# Designing a minibinder against a YbjN domain-containing protein

The surface covered by the binder is mostly beta sheet, where aromatic and other nonpolar side chains lie among charged ones. It belongs to a YbjN domain-containing protein, and the binder is a 71-residue helical miniprotein.

Target sequence: MTTITALTEEATPNPIDLIESIAVFKEWTFERRGDREMAVEVPGHWCDYGLFFSWSEDLDALHFSCAFDMRVPKNRRGEILDLLAQLNERLWLGHFALWSETGIPMFRQTVLLSGQELNRAGLEDLVEIAVTECERFYPAFQFAIWGGKSAREAVEAALLETAGEA

Starting binder: NRFYYRISPKLLILFLIFRFAFYHGDDDDDLEKIKSYYDAADDADEDELEELLEELIEFLEEYEDEEDDDQ

Structure prediction before any mutation:
């Protein structure tokens, strides 16, 4: 833990500064709290997503979570956990999770910064991917919570809406 | 002056709870108190949300002062 990851690599620029520049350029509203944490409000089709960024200097990693504007009732949480497993099988980057303390679904991603260049365009791509996956699968959560669908049915319904039927 | 736009109060409450859980996710009593702010926010109007946010910020600032030295 204290060997190579902490000291032998050049310090990356503060990634929160890069996120701030993206938010300014996109004209997204945001709240920055100190050097290492930031919230951004990203308008979407289903809701305004809250993107929460945290920079861990110890890990030299940027974490962000994209929170849905919904809350899973306790009696549906088991089915939503099944949904998460099925959704996550389909993702190359990031993962959906249920924040157990609040019942809020979110898309999470952590990027290690040491040993790689992370630039504004790369961060924009990561944020865009997260929002796109949230937009694609938000209806699956709606189907599973309120639509009476099993996790499998909810995933299939969401995929059919976006499949672009040839 | 350096242009932090205020996000909606409900999202800011959620963000602050996210921060707290990341730091102190294993303290049951403090987590329950923090969750009560979010639960109250579900039913709150704009004025009530502003009041909840102010109370939460004050709690977190006092919490950080007390926890500085060692948890």
């Amino acid at each position: 833990m204290t060997t190579i990851t902490a000291l032998t690599e050049e310090a990356t620029p503060n990634p929160i500064d890069l996120i701030e520049s993206i938010a300014v350029f996109k004209e997204w509203t945001f709240e920055r709290r100190g050097d290492r944490e930031m919230a951004v409000e990203v308008p979407g089709h289903w809701c305004d997503y809250g993107l929460f960024f945290s920079w861990s200097e110890d890990l030299d990693a940027l974490h962000f979570s994209c929170a849905f504007d919904m809350r899973v009732p306790k009696n549906r949480r088991g089915e939503i956990l099944d949904l998460l497993a099925q959704l996550n099988e389909r993702l190359w980057l990031g993962h959906f999770a249920l924040w157990s303390e609040t019942g809020i679904p979110m898309f999470r991603q952590t990027v290690l910064l040491s040993g790689q260049e992370l630039n504004r365009a790369g961060l924009e791509d990561l944020v865009e991917i997260a929002v796109t996956e949230c937009e694609r699968f938000y209806p699956a959560f709606q189907f599973a919570i309120w639509g009476g669908k099993s996790a499998r049915e909810a995933v299939e319904a969401a995929l059919l809406e976006t499949a672009g039927e040839a | 002056n350096r242009f932090y736009y205020r996000i909606s109060p409900k999202l800011l409450i959620l963000f602050l709870i996210f921060r707290f859980a990341f730091y102190h996710g294993d303290d049951d009593d403090d987590l329950e108190k923090i969750k009560s702010y979010y639960d109250a926010a579900d039913d709150a109007d704009e004025d009530e949300l502003e009041e909840l946010l102010e109370e939460l910020i004050e709690f977190l600032e006092e919490y950080e002062d007390e926890e500085d030295d060692d948890q």

All structures and outcomes here are computed predictions, untested by experiment.

The binder's first helix lies across target Phe52 and Trp99, while its second reaches target Arg71 and Glu101. Each round makes one or more substitutions in the incumbent, the best binder so far.

## Round 1: methionine in place of Phe22

Binder Phe22, in the first helix, only grazes target Ser54. Predicted affinity increases, making this variant the incumbent. Methionine lightly touches target His63 instead; its flexible chain may fit better than a rigid ring.

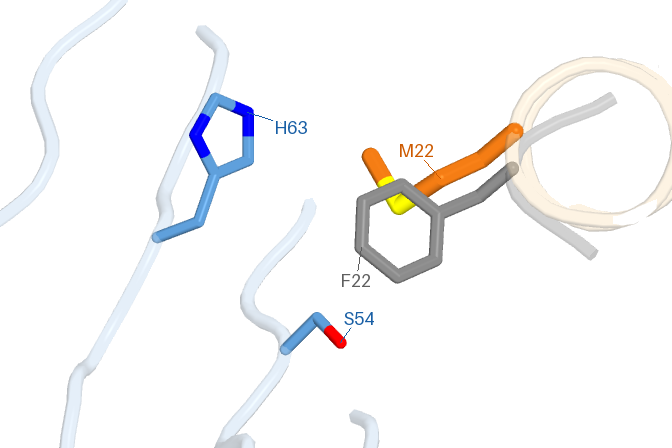
Methionine in place of Phe22 near target Ser54 and His63, with the old side chain gray, the new one orange and target residues blue. Dashes in these pictures mark polar contacts in a single prediction; the text counts only contacts that most of the models share.

## Round 2: glycine in place of Leu14, glutamate in place of Phe15

In the first helix, Leu14 rests on target Phe52, Trp99 and Ile104, and Phe15 on target Arg33, Glu37, Met38, Ala39 and Phe52. Predicted affinity decreases sharply, and the incumbent stays. No reliable binding pose emerges. Removing one nonpolar side chain and charging its neighbour probably dismantles the core, though their shares cannot be separated.

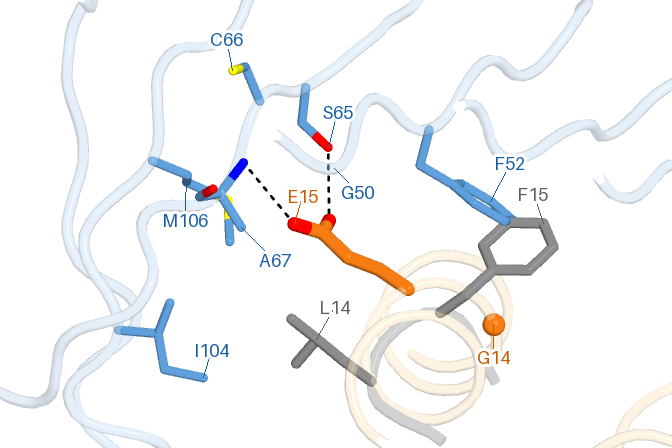
Glycine at 14 and glutamate at 15, with target Phe52, Ile104 and Met106.

## Round 3: glycine in place of Tyr4, aspartate in place of Ala21

Tyr4, in the binder's opening loop, has no lasting target contact; Ala21, in the first helix, touches target Trp99. The pair increases predicted affinity and is kept. Gly4 remains out of contact, while Asp21 hydrogen-bonds to Trp99, presumably at its ring NH. That bond may help, but neither substitution is tested alone.

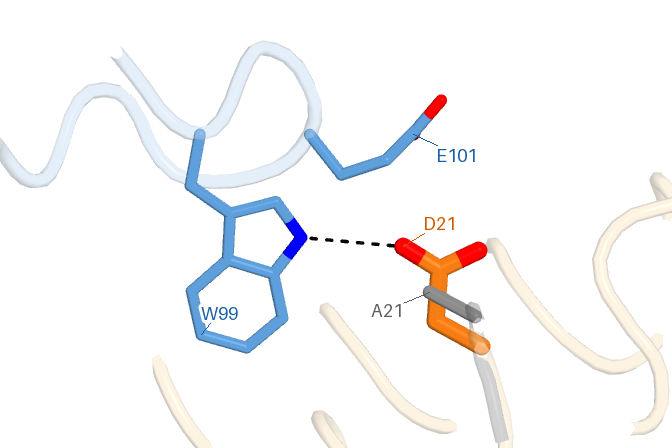
Aspartate in place of Ala21, beside target Trp99 and Glu101.

## Round 4: histidine in place of Asp21

Binder Asp21 supplies the hydrogen bond to target Trp99. With histidine, predicted affinity decreases, so aspartate stays. The ring lies against target Trp99 and Glu101 without that bond, suggesting that bulk cannot replace a well-placed acceptor.

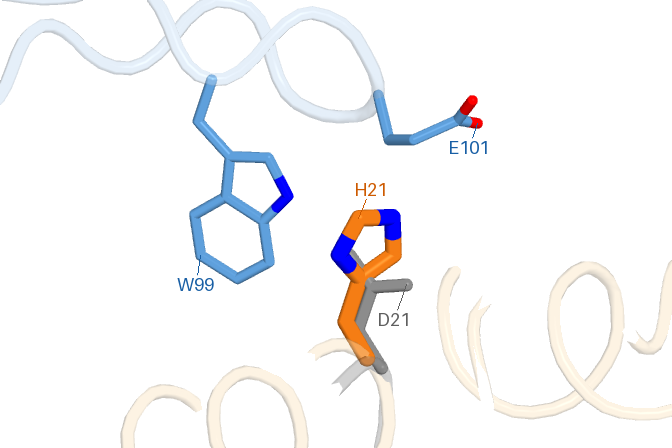
Histidine in place of Asp21, beside target Trp99 and Glu101.

## Round 5: valine in place of Ile17, methionine in place of Arg19

In the first helix, Ile17 touches target Trp99 and Arg19 forms a salt bridge with target Glu37. Predicted affinity increases, and both substitutions are carried forward. Val17 still meets Trp99, while Met19 lies against target Glu37, Phe52 and Ser54. Binder Tyr23 moves its hydrogen bond from Glu37 to Ser54, and binder Glu64 pairs with target Arg33. Extending the nonpolar patch and removing a positive charge near Arg33 may both contribute.

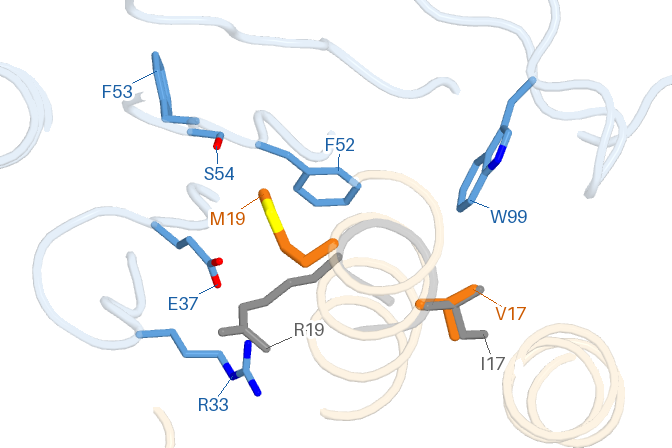
Valine at 17 and methionine at 19, with target Glu37, Phe52, Ser54 and Trp99.

## Round 6: phenylalanine in place of Met19, asparagine in place of Asp21, alanine in place of Tyr38, threonine in place of Glu64

Met19 and Asp21 hold the contacts just described. Second-helix Tyr38 leans on target Arg71 and Ile104, and third-helix Glu64 pairs with target Arg33. A large decrease in predicted affinity follows, and the set is discarded. Phe19 adds target Phe53, but the Trp99 hydrogen bond and Arg33 salt bridge vanish, and Ala38 has only a backbone hydrogen bond to Arg71. Binder Leu14 also leaves target Phe52 and Trp99, suggesting a disturbed core.

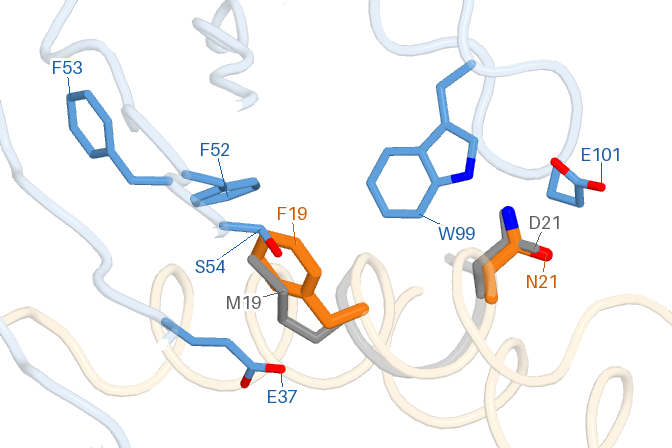
Phenylalanine at 19 and asparagine at 21, with target Phe52, Phe53 and Trp99.

## Round 7: asparagine in place of Val17, arginine in place of Lys35

Val17 touches target Trp99, and second-helix Lys35 forms a salt bridge with target Glu101. Predicted affinity decreases; neither is kept. Both new residues reach the same partners, but the salt bridge goes, as does binder Leu31's contact with Glu101. Those losses, or a polar amide against tryptophan, could be responsible.

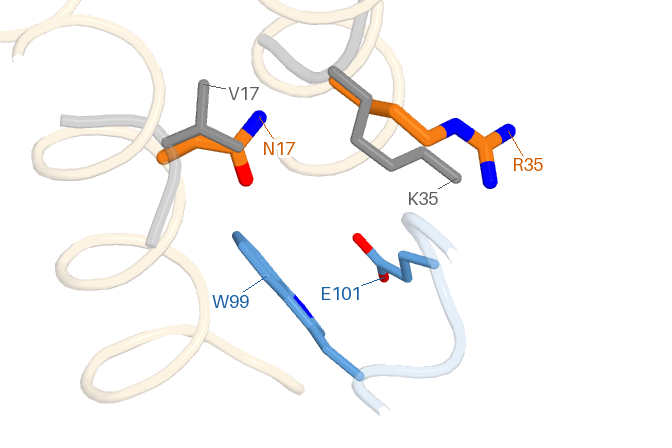
Asparagine at 17 and arginine at 35, with target Trp99 and Glu101.

## Round 8: valine in place of Ile7, glutamine in place of Glu64

Ile7, in the opening loop, nestles against target Thr29, Phe30, Glu31 and Glu41; Glu64 pairs with target Arg33. Predicted affinity holds about steady, and the incumbent remains. Valine keeps only Phe30 and Glu31, and glutamine makes no stable contact, so the salt bridge seems dispensable.

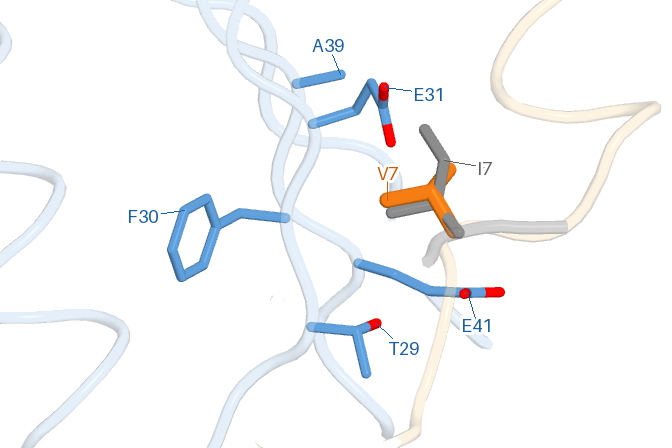
Valine in place of Ile7, near target Thr29, Phe30, Glu31 and Glu41.

## Round 9: methionine in place of Leu11

First-helix Leu11 covers target Glu41, Gly50 and Phe52. The substitution leaves predicted affinity essentially unchanged and is not adopted. Methionine covers the same residues, and binder Ser8 gains a hydrogen bond to Glu41. Either aliphatic chain appears to suit this site.

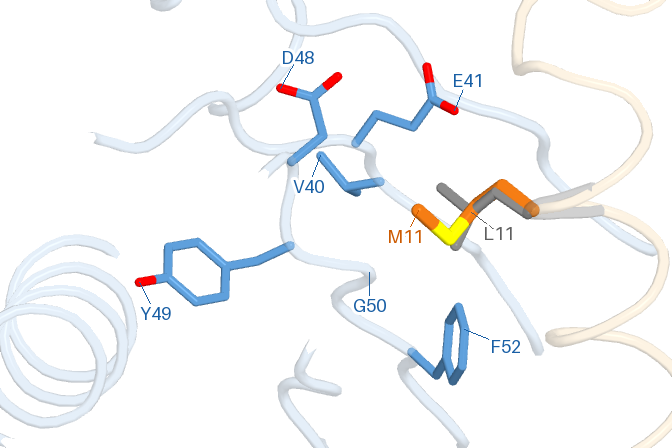
Methionine in place of Leu11, over target Glu41, Gly50 and Phe52.

## Round 10: phenylalanine in place of Leu14

Binder Leu14 sits among target Phe52, Trp99 and Ile104. Predicted affinity decreases, so leucine stays. Phenylalanine retains only Phe52, which suggests that shape matters here as well as hydrophobicity.

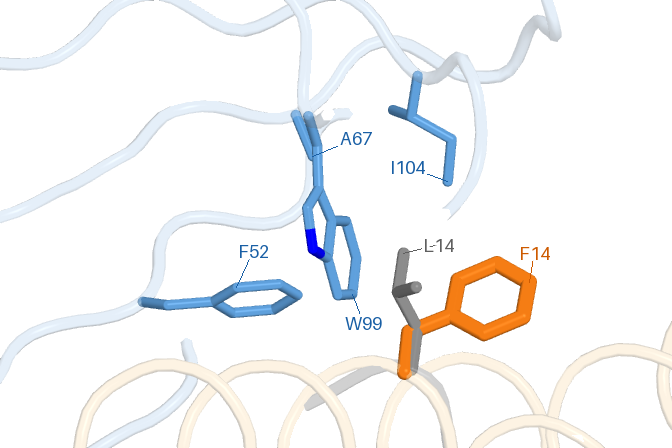
Phenylalanine in place of Leu14, among target Phe52, Trp99 and Ile104.

## Round 11: tyrosine in place of Met19, methionine in place of Asp39

Met19 contacts target Glu37, Phe52 and Ser54, while second-helix Asp39 forms a salt bridge with target Arg71. Together the substitutions decrease predicted affinity and are dropped. Tyr19 meets target Arg33 and Glu37, abandoning Phe52 and Ser54; Met39 touches Arg71 but cannot pair with its charge. Either loss could matter.

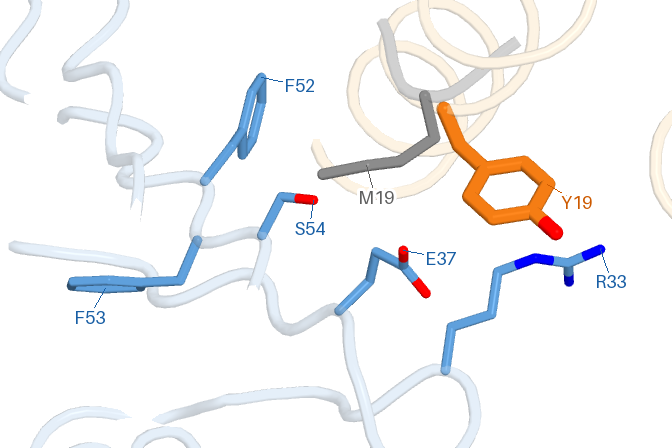
Tyrosine in place of Met19, with target Arg33, Glu37, Phe52 and Ser54.

## Round 12: leucine in place of Phe18

First-helix Phe18 spans target Phe52, Ser65, Trp99 and Met106. Predicted affinity decreases, and the incumbent stands. Leucine reaches only Phe52 and Trp99, probably leaving the pocket underfilled.

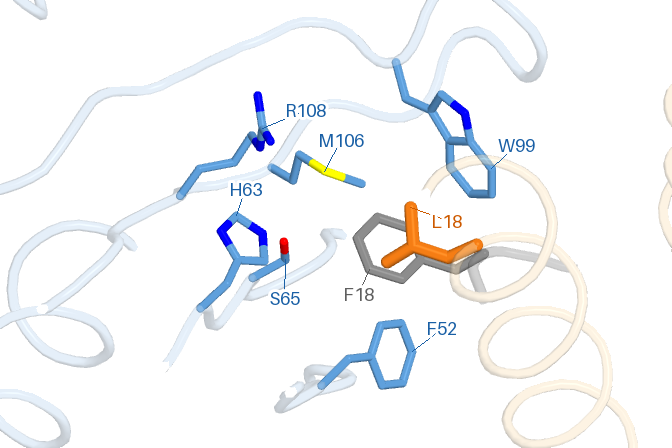
Leucine in place of Phe18, among target Phe52, Ser65, Trp99 and Met106.

## Round 13: tyrosine in place of Ile7

Binder Ile7 lies against target Thr29, Phe30, Glu31 and Glu41. Tyrosine decreases predicted affinity steeply and is rejected. The binder has no dependable pose; since valine is tolerated, the ring is probably too bulky.

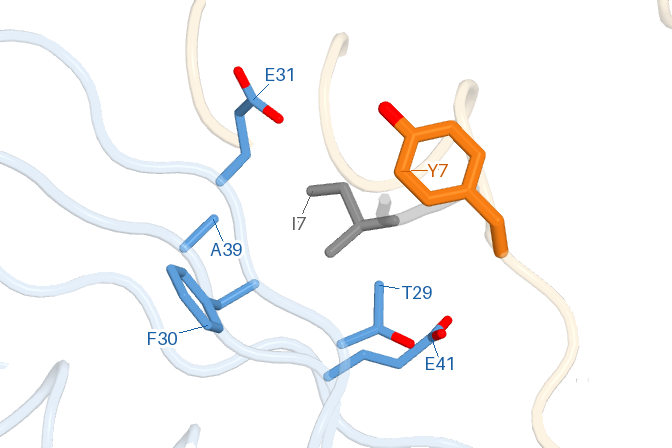
Tyrosine in place of Ile7, near target Thr29, Phe30, Glu31 and Glu41.

## Round 14: tyrosine in place of Leu31, threonine in place of Tyr38

In the second helix, Leu31 touches target Glu101, and Tyr38 target Arg71 and Ile104. Predicted affinity barely moves, so the incumbent is retained. Tyr31 still meets Glu101, while Thr38 hydrogen-bonds to Arg71, perhaps offsetting the lost ring contacts.

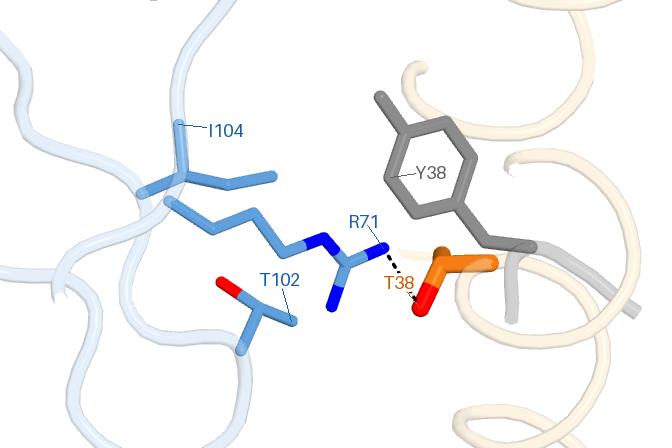
Threonine in place of Tyr38, near target Arg71 and Ile104.

## Round 15: glycine in place of Tyr5

Tyr5, in the opening loop, rests on target Glu31. There is no real change in predicted affinity, and tyrosine stays. Glycine merely brushes target Thr29, and binder Ile7 gains target Ala39. The ring appears to contribute little.

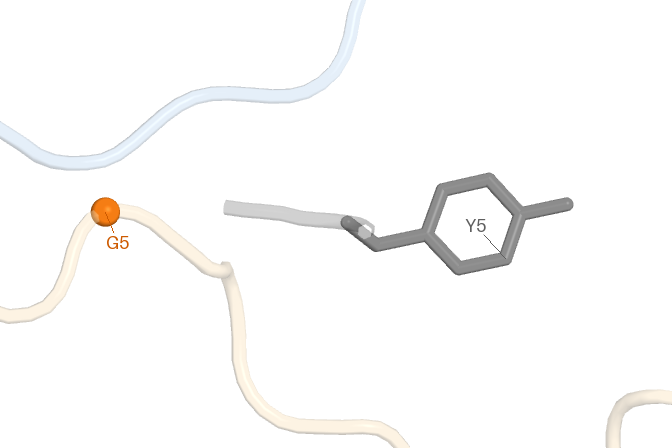
Glycine in place of Tyr5, with the old binder overlaid on the new pose and no target residue close enough to draw.

## Round 16: glycine in place of Leu16, tyrosine in place of Asp21

First-helix Leu16 touches target Arg33, and Asp21 hydrogen-bonds to target Trp99. Predicted affinity decreases, and the pair is set aside. Gly16 loses contact and may weaken the helix. Tyr21, like histidine earlier, lies against target Trp99 and Glu101 without the hydrogen bond.

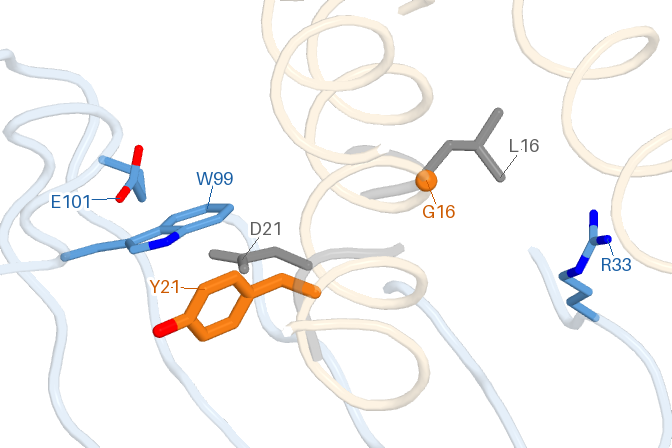
Glycine at 16 and tyrosine at 21, with target Arg33, Trp99 and Glu101.

## Round 17: methionine in place of Leu11, alanine in place of Leu12, asparagine in place of Tyr23, lysine in place of Glu66

In the first helix, Leu11 covers target Glu41, Gly50 and Phe52, Leu12 grazes target Glu31, and Tyr23 hydrogen-bonds to target Ser54. Third-helix Glu66 has no lasting contact. Predicted affinity increases, and all four are kept. Met11 preserves leucine's contacts, Asn23 hydrogen-bonds to target Glu37, and binder Ser8 gains a hydrogen bond to Glu41; Ala12 and Lys66 have no steady partner. Methionine alone was neutral, and the contacts do not clearly explain the gain.

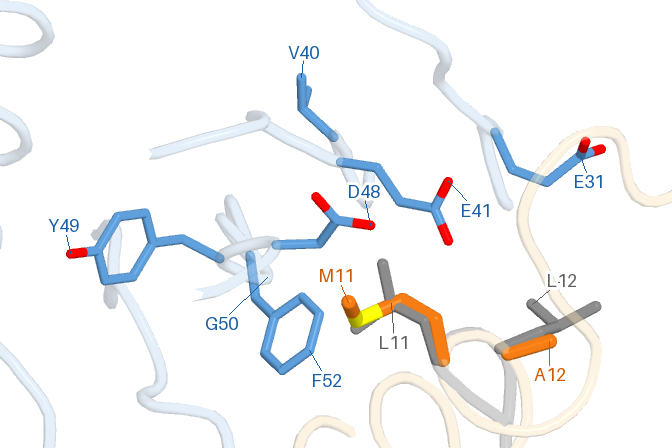
Methionine at 11 and alanine at 12, near target Glu31, Glu41, Gly50 and Phe52.

## What this target wants from a binder

The round 17 design is the best overall, with a confidently modelled interface and a large increase in predicted affinity over the start.

Final binder: NRFGYRISPKMAILFLVFMFDMNHGDDDDDLEKIKSYYDAADDADEDELEELLEELIEFLEEYEDKEDDDQ

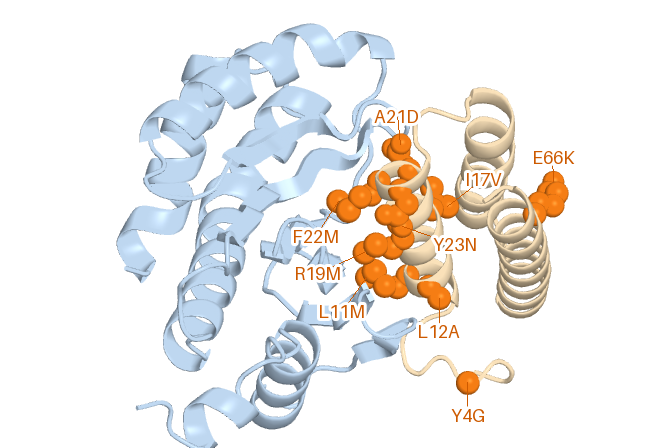
The final complex, with the target pale blue, the binder pale orange and side chains that differ from the start as orange spheres.

The predictions favor a nonpolar helix face over target Phe52 and Trp99. On the binder, that means leucine at 14, phenylalanine at 18, and leucine or methionine at 11. Phe15 and Val17 complete this face, although neither was varied alone. Flexible methionines suit 19 and 22, and loop position 7 takes a compact branched side chain.

Around that core, the predictions favor aspartate at 21 to hydrogen-bond with target Trp99. Less certainly, they support keeping binder Lys35 opposite target Glu101 and binder Asp39 opposite target Arg71.

Avoid rings at 7, 14 and 21, a smaller side chain at 18, and stripping the nonpolar pair at 14 and 15. Aromatics at 19 also fare poorly, though only in combination with other substitutions.